# Fitting a Small Helical Binder to a Spo0A Homolog

How do you grip a hydrophobic patch surrounded by charges of both signs? That is the problem posed by our site on the stage 0 sporulation protein A homolog from Orenia metallireducens, and we approach it with a 66-residue minibinder. All structures and binding outcomes here are computed, and none has been measured.

Here is the target: MIEITNNNVLFVDDEELILAKIERKLNKEDFTMFFANSGREALRILKENEIAVIVIDLSMPKVNGIKLLKMINHDYPDLVKIIFSSYSDSQTMISALYSGDVYHYISKGIVNRDEGYKIEFIPVIKRAIERYNLIKENSRLKKGVIKAGLSLEG

And here is the starting binder: MSRFARFLRYLRRNPDEIDDAAAEKLFRFVDEIEEDEISRLSRADRRAFRRFYRRARRRRRRARRR

Here is the predicted structure of the unmutated complex.
Amino acid sequence: MIEITNNNVLFVDDEELILAKIERKLNKEDFTMFFANSGREALRILKENEIAVIVIDLSMPKVNGIKLLKMINHDYPDLVKIIFSSYSDSQTMISALYSGDVYHYISKGIVNRDEGYKIEFIPVIKRAIERYNLIKENSRLKKGVIKAGLSLEG
Amino acid sequence: MSRFARFLRYLRRNPDEIDDAAAEKLFRFVDEIEEDEISRLSRADRRAFRRFYRRARRRRRRARRR
Repeated sequence: MIEITNNNVLFVDDEELILAKIERKLNKEDFTMFFANSGREALRILKENEIAVIVIDLSMPKVNGIKLLKMINHDYPDLVKIIFSSYSDSQTMISALYSGDVYHYISKGIVNRDEGYKIEFIPVIKRAIERYNLIKENSRLKKGVIKAGLSLEG
Repeated sequence: MSRFARFLRYLRRNPDEIDDAAAEKLFRFVDEIEEDEISRLSRADRRAFRRFYRRARRRRRRARRR
């Protein structure tokens, strides 16, 4: 399997109780967690850190998750994006998927219980981390092939 | 009124009552609370949670260093 060199995960939710619950439920996992309770804070963290995976709540009125997704897709195309949302209409979900390269959707209803964290939340995040590192390894290998190609030609 | 909301109201009325037991009880509520209960919390309850959770975390960090 690929080597995991970046396991930085950013959780964005303007409900601080949700962020606290995530922190406590996931604190034994072997990935590094960052927390933002606003779009501004999320963008600051993204600028200051290499983040592999972002988990964005689209259902909270204080954080405009769709606008945040659009900005992220423009500036961070390799960032693996997960939607983390309560039960909402499918139009919001479809809009988010159309406007961004969203890797996965997780229902908050599933994570209400410990089983949901273990069965879906944690494994989806781990697969997203693997996806990011694969994207970066592929980019590194592609650059190596270009350098080798130039050397052979020159 | 939920048990969690009642606890937050108690802490709001007794702000000096954050000790190890209160912090641990707050952490247990966070671990156990369901999304639908979170959605029903008042704005005042949410502000109290943020204040007291931050204090509980700082208290635990200081205890672990010592």

The target's Leu17, Ile18 and Ala20 sit among acidic Glu15, Glu16 and Glu23 and basic Lys21, Arg24 and Lys25. Another stretch, from Lys108 to Asn112, lies alongside. We compare each design with the baseline, meaning the best binder so far.

## Across the binder's helices

Our first design swaps valine 30 to isoleucine, glutamate 35 to phenylalanine, arginine 50 to valine and tyrosine 53 to phenylalanine. Here is the call: predicted binding is down. On helix 3, Phe35 reaches hydrophobic target residues including Ile18, Phe84 and Val111. But the binder's Phe4 and Ile33 lose the target's Leu17, and its Phe49 loses Ala20. Local gains may cost packing elsewhere, though we cannot blame any single swap.

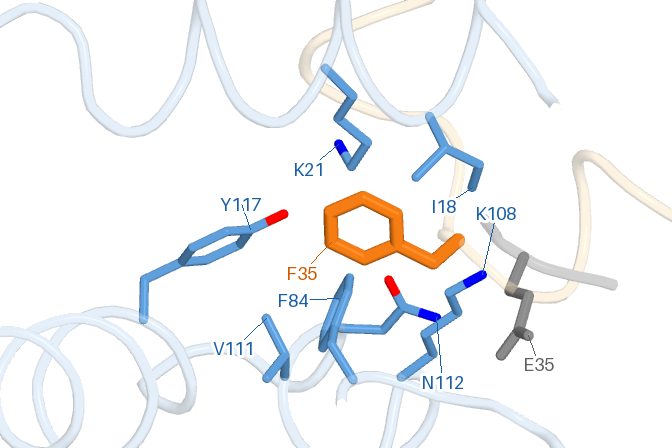
Glutamate 35 to phenylalanine, with the old side chain gray, the new one orange, and target residues including Ile18, Phe84 and Val111 blue. Dashes in these pictures mark polar contacts in a single prediction; the text goes by what most predictions agree on, which may be fewer bonds.

Next, we swap isoleucine 18 to methionine in a binder loop. The predicted outcome for binding is an improvement. Neither side chain makes lasting contact with the target, so the contacts offer no explanation. Met18 joins the baseline.

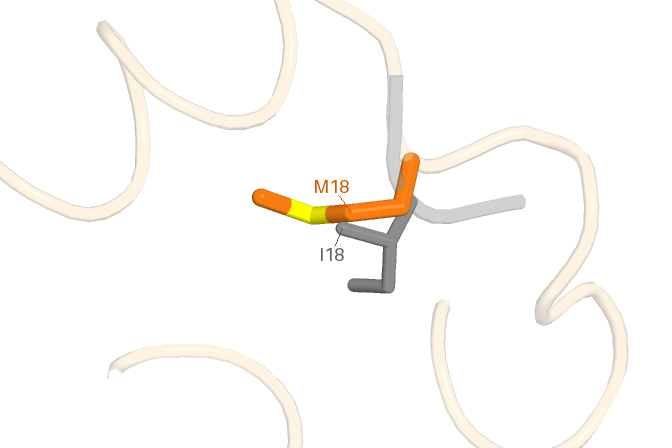
Isoleucine 18 to methionine, with no target residue near enough to draw.

Following swaps of isoleucine 33 to valine and glutamate 35 to leucine, the binder is expected to hold more tightly. In the loop before helix 3, Val33 keeps a backbone hydrogen bond to the target's Lys21 and adds packing against Leu17. Leu35 gives up a hydrogen bond to the target's Ser86, stays against Lys108, and gains Val111 and a backbone hydrogen bond to Asn112. The binder's Val30 and Asp31 also gain backbone bonds to Lys21. The pair may seat this whole segment better, and we keep both.

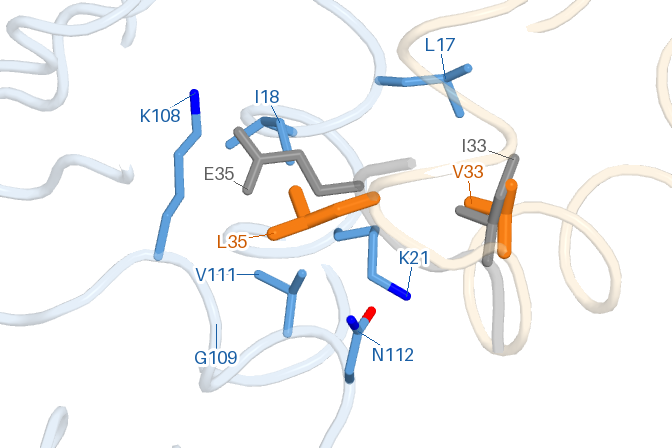
Isoleucine 33 to valine and glutamate 35 to leucine, near target Leu17, Lys21, Lys108, Val111 and Asn112.

## Beside the target's Arg24 and Lys108

We compute phenylalanine 27 to leucine against the baseline, and the outcome is strongly negative for binding. Both residues rest on the target's Arg24 from helix 2. An aromatic face can attract arginine's flat, positively charged tip, which may be what leucine fails to supply.

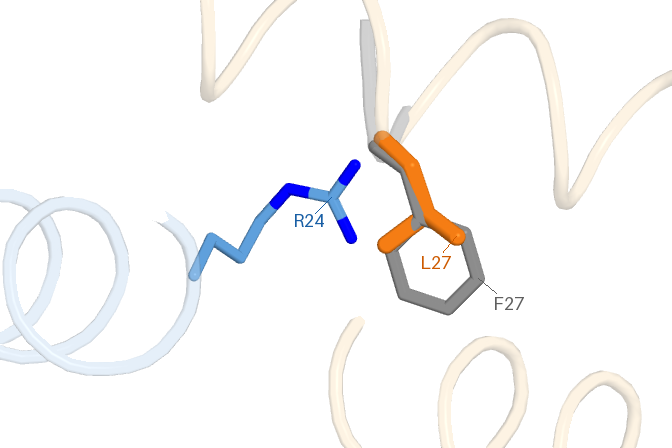
Phenylalanine 27 to leucine, beside target Arg24.

The leucine 35 to arginine design, set against the baseline, is predicted to be a much weaker binder. Arg35 touches the target's Ser86 and Lys108 but loses Val111 and the backbone bond to Asn112. The binder's Glu34 also leaves Asn112. Trading hydrophobic packing for a positive charge beside a lysine is plausibly costly.

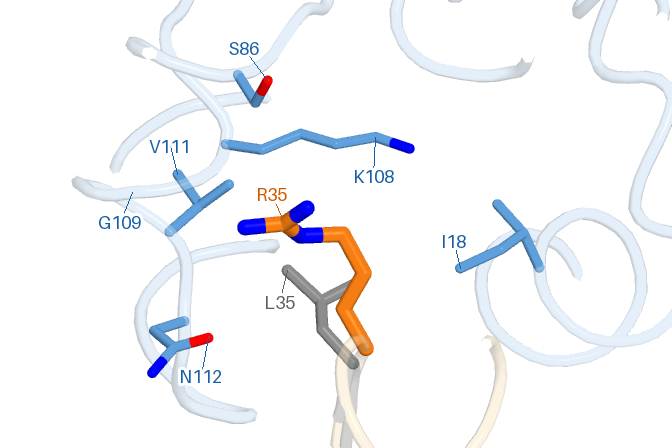
Leucine 35 to arginine, with target residues including Ser86, Lys108, Val111 and Asn112.

## Around the target's Leu17 and its acidic neighbours

For leucine 41 to alanine, modelled affinity appears far lower than the baseline's. This loop leucine only grazes the target's Leu17, yet with alanine the binder cannot be placed reliably. Perhaps Leu41 supports the binder's own fold, since its target contact hardly explains the loss.

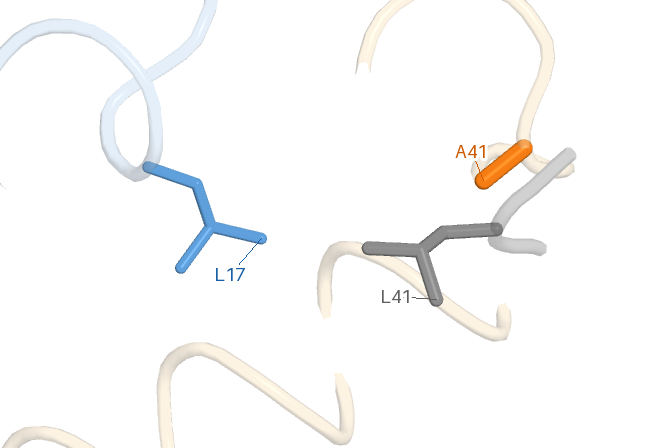
Leucine 41 to alanine, near target Leu17.

Now take phenylalanine 49 to leucine with tyrosine 53 to leucine. The call is that predicted binding is sharply down. On the baseline's helix 4, Phe49 covers the target's Leu17 and Ala20, while Tyr53 meets Ala20 and hydrogen-bonds to Glu23. Leucines offer neither broad rings nor a hydroxyl, but without a dependable model of the new complex, we cannot say which loss matters.

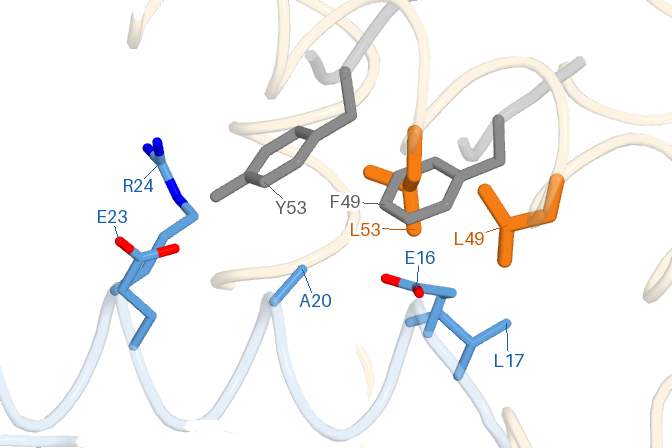
Phenylalanine 49 to leucine and tyrosine 53 to leucine, near target Leu17, Ala20 and Glu23.

On the same helix, we swap arginine 46 to proline. The predicted outcome is a steep decline in binding. Arg46 forms a salt bridge with the target's Glu15, whereas the proline design finds no convincing placement. Proline removes the charge and tends to disrupt helices, and either effect could contribute.

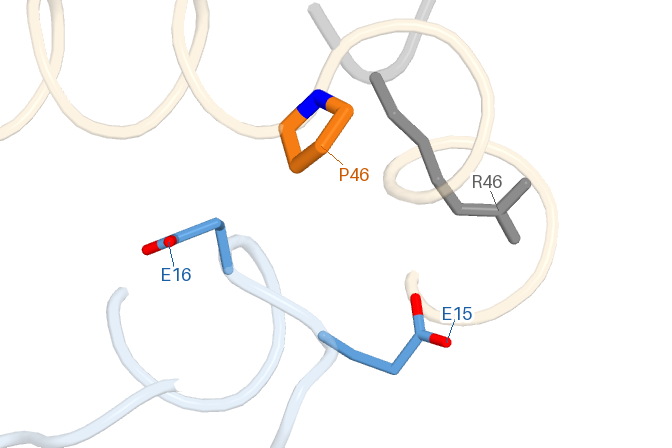
Arginine 46 to proline, beside target Glu15 and Glu16.

Following valine 33 to tryptophan, the binder is expected to hold far less tightly. Trp33 retains valine's contacts and adds the target's Ile18 and Val111, but the binder's Val30 loses its backbone bond to Lys21. The bulky ring may distort the loop's fit. Notice that touching more of the target is no guarantee of a better design.

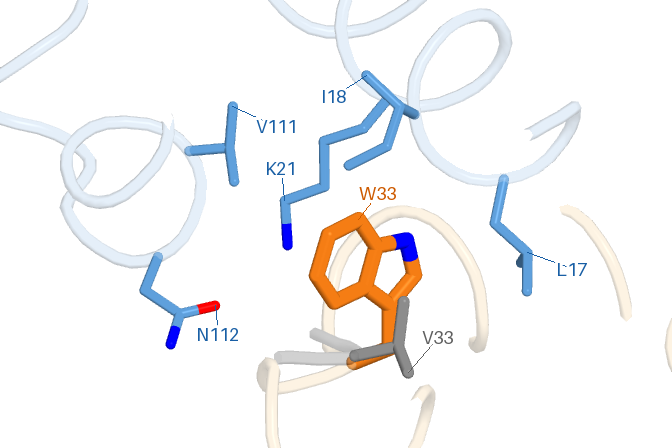
Valine 33 to tryptophan, among target Leu17, Ile18, Lys21, Val111 and Asn112.

The next design combines leucine 35 to phenylalanine, isoleucine 38 to methionine, arginine 50 to asparagine and arginine 60 to glutamine. Computed against the baseline, it is strongly negative for binding. Phe35 adds the target's Ile18 and Phe84, Met38 trades Glu15 for Lys21, and Gln60 removes a positive charge near Arg24. Asn50 loses the salt bridge to the target's Glu16, although the binder's Arg54 picks one up. The causes are entangled, but broader packing at position 35 again fails to carry a design.

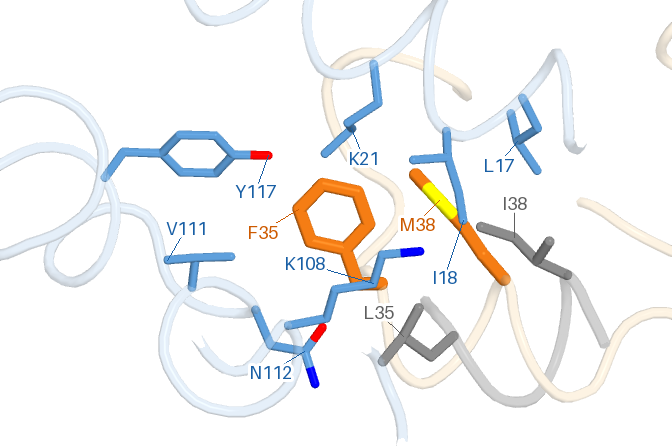
Leucine 35 to phenylalanine and isoleucine 38 to methionine, near target Leu17, Ile18, Lys21 and Val111.

Pairing valine 33 to tryptophan with arginine 46 to tyrosine gives a design predicted to bind much more weakly than the baseline. Its position on the target is uncertain. Tryptophan is already unfavourable alone, and tyrosine cannot replace the salt bridge to the target's Glu15, so both may contribute.

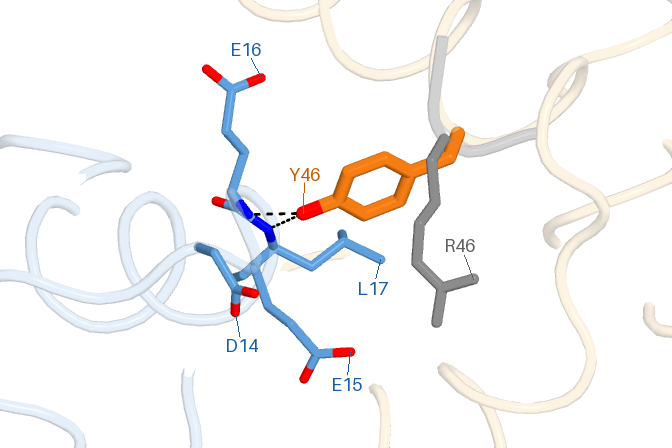
Arginine 46 to tyrosine, near target Asp14, Glu15, Glu16 and Leu17.

## Helix 2 and the charged contacts

With glutamate 32 to phenylalanine, predicted affinity seems lower than the baseline's. Either residue, at the end of helix 2, merely brushes the target's Lys21, and the binder's Asp31 gains a backbone bond to Lys25. These contacts leave the decline unexplained.

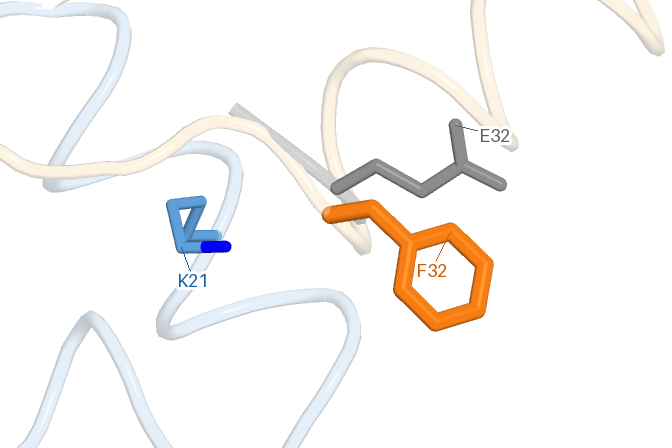
Glutamate 32 to phenylalanine, beside target Lys21.

Here is the call for phenylalanine 27 to methionine: predicted binding is down. Met27 still lies against the target's Arg24, and the penalty is milder than with leucine. Both results suggest that hydrophobic contact alone cannot replace the ring.

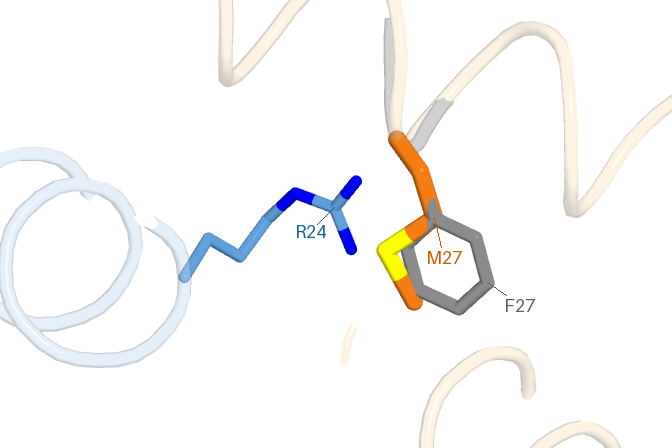
Phenylalanine 27 to methionine, beside target Arg24.

We now swap glutamate 32 to asparagine, arginine 46 to lysine, arginine 57 to lysine and arginine 60 to isoleucine. The predicted outcome for binding is an improvement. Lys46 and Lys57 preserve the salt bridges to the target's Glu15 and Glu23, while Asn32 only skims Lys21. Ile60 has no persistent target contact, but it removes a positive charge near the target's Arg24. Meanwhile, the binder's Asp31 gains a backbone bond to Lys25 and its Val30 loses one to Lys21. Reduced repulsion is a plausible reason, though no swap is tested alone. All four enter the baseline.

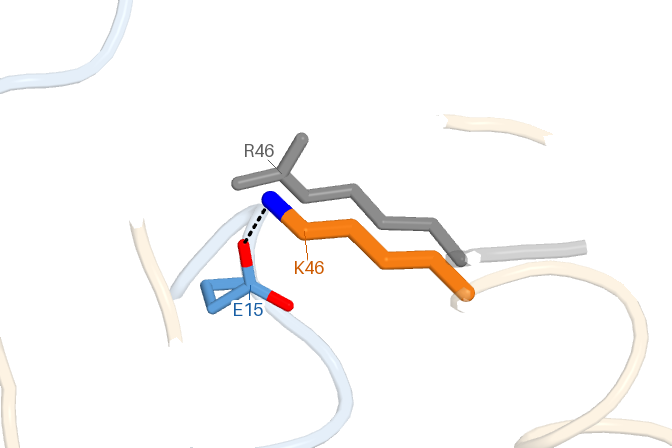
Arginine 46 to lysine, beside target Glu15.

## The binder's ends and central contacts

Following arginine 3 to glutamate, the binder is expected to hold about as tightly as the baseline. Neither residue engages the target steadily from helix 1, which may explain why charge reversal is tolerated. The binder's Leu35 loses its packing against Asn112 at little apparent cost. We retain Arg3.

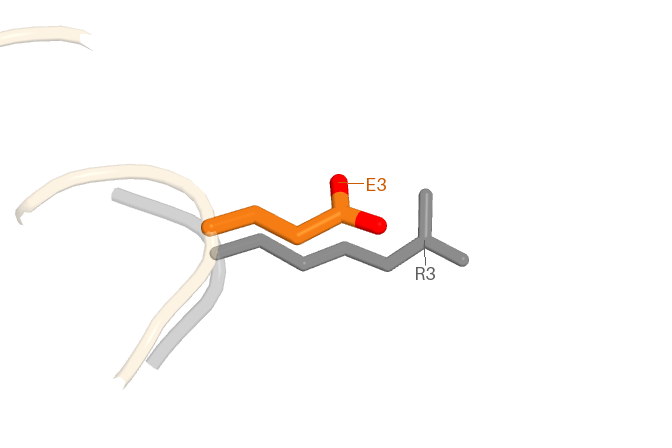
Arginine 3 to glutamate, with no target residue close enough to show.

Consider alanine 5 to serine, phenylalanine 27 to alanine, leucine 35 to arginine and alanine 63 to leucine together. Computed against the baseline, the outcome is strongly negative for binding, and no trustworthy bound arrangement emerges. Ala5 and Ala63 lack stable target contacts, whereas Phe27 meets the target's Arg24 and Leu35 meets Lys108, Val111 and Asn112. Our earlier single swaps make positions 27 and 35 the likelier causes.

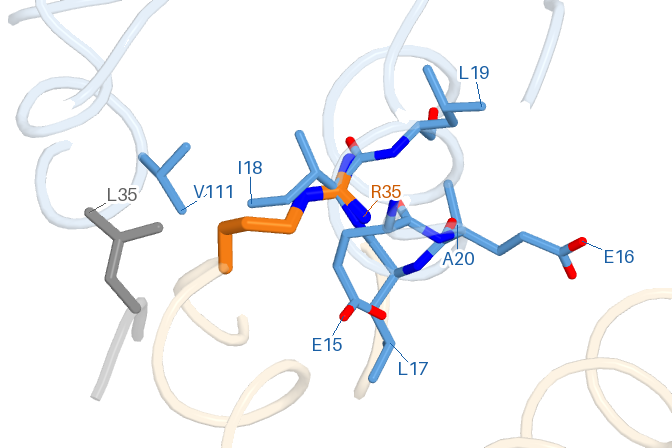
Leucine 35 to arginine, with the variant laid onto the earlier design's pose, near target residues including Leu17, Ile18 and Val111.

The arginine 64 to alanine design, set against the baseline, is predicted to be a roughly equivalent binder. Near the end of helix 4, neither residue keeps contact with the target. The binder's Val30 regains its backbone bond to Lys21, while its Leu35 loses packing against Asn112. The baseline stands.

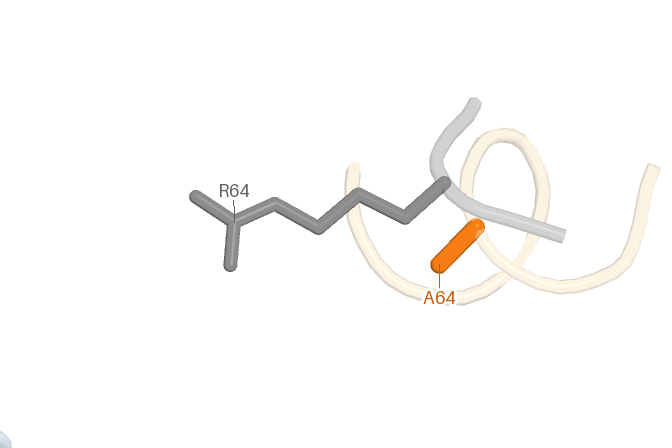
Arginine 64 to alanine, with no target residue within drawing range.

## The whole interface

Our best design carries Met18, Asn32, Val33, Leu35, Lys46, Lys57 and Ile60. It is predicted to bind far better than the start, and its interface is modelled with confidence.

Here is its sequence: MSRFARFLRYLRRNPDEMDDAAAEKLFRFVDNVELDEISRLSRADKRAFRRFYRRAKRRIRRARRR

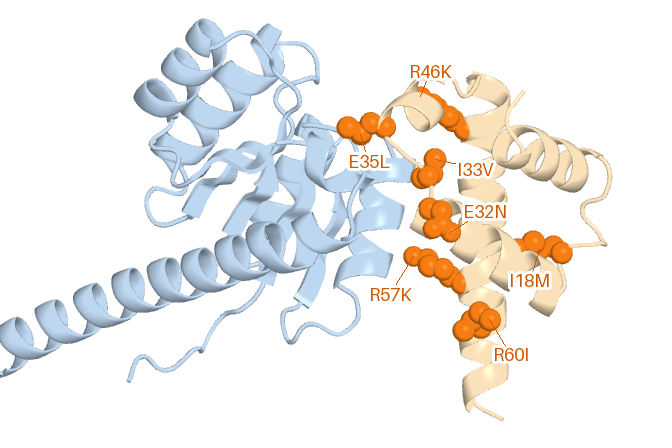
The final complex, with the target pale blue, the binder pale orange and side chains that differ from the start as orange spheres.

So what does this target want? At the centre, the predictions favour moderately sized hydrophobic residues: Val33 in the loop, Leu35 against the target's Lys108 and Val111, and Ile38 over Leu17 and Ile18. They favour an aromatic ring at binder position 27 against Arg24, which also receives packing from Val30 and a salt bridge from Asp31. Backbone hydrogen bonds tie the binder to the target's Lys21, Lys25 and Asn112.

Along helix 4, the favoured design keeps Phe49 and Tyr53 over the target's Ala20, and places positive charges at 46, 50 and 57 opposite Glu15, Glu16 and Glu23. It leaves position 60 uncharged, although the evidence there comes only from combined swaps with mixed results. The binder's Met18 and Leu41 are also favoured, despite little or no target contact.

The predictions argue against tryptophan at 33, arginine at 35, proline at 46, phenylalanine at 32 and stripping away the interface's aromatic rings. They favour side chains that fit the hydrophobic patch without crowding it, with complementary charges around the edge.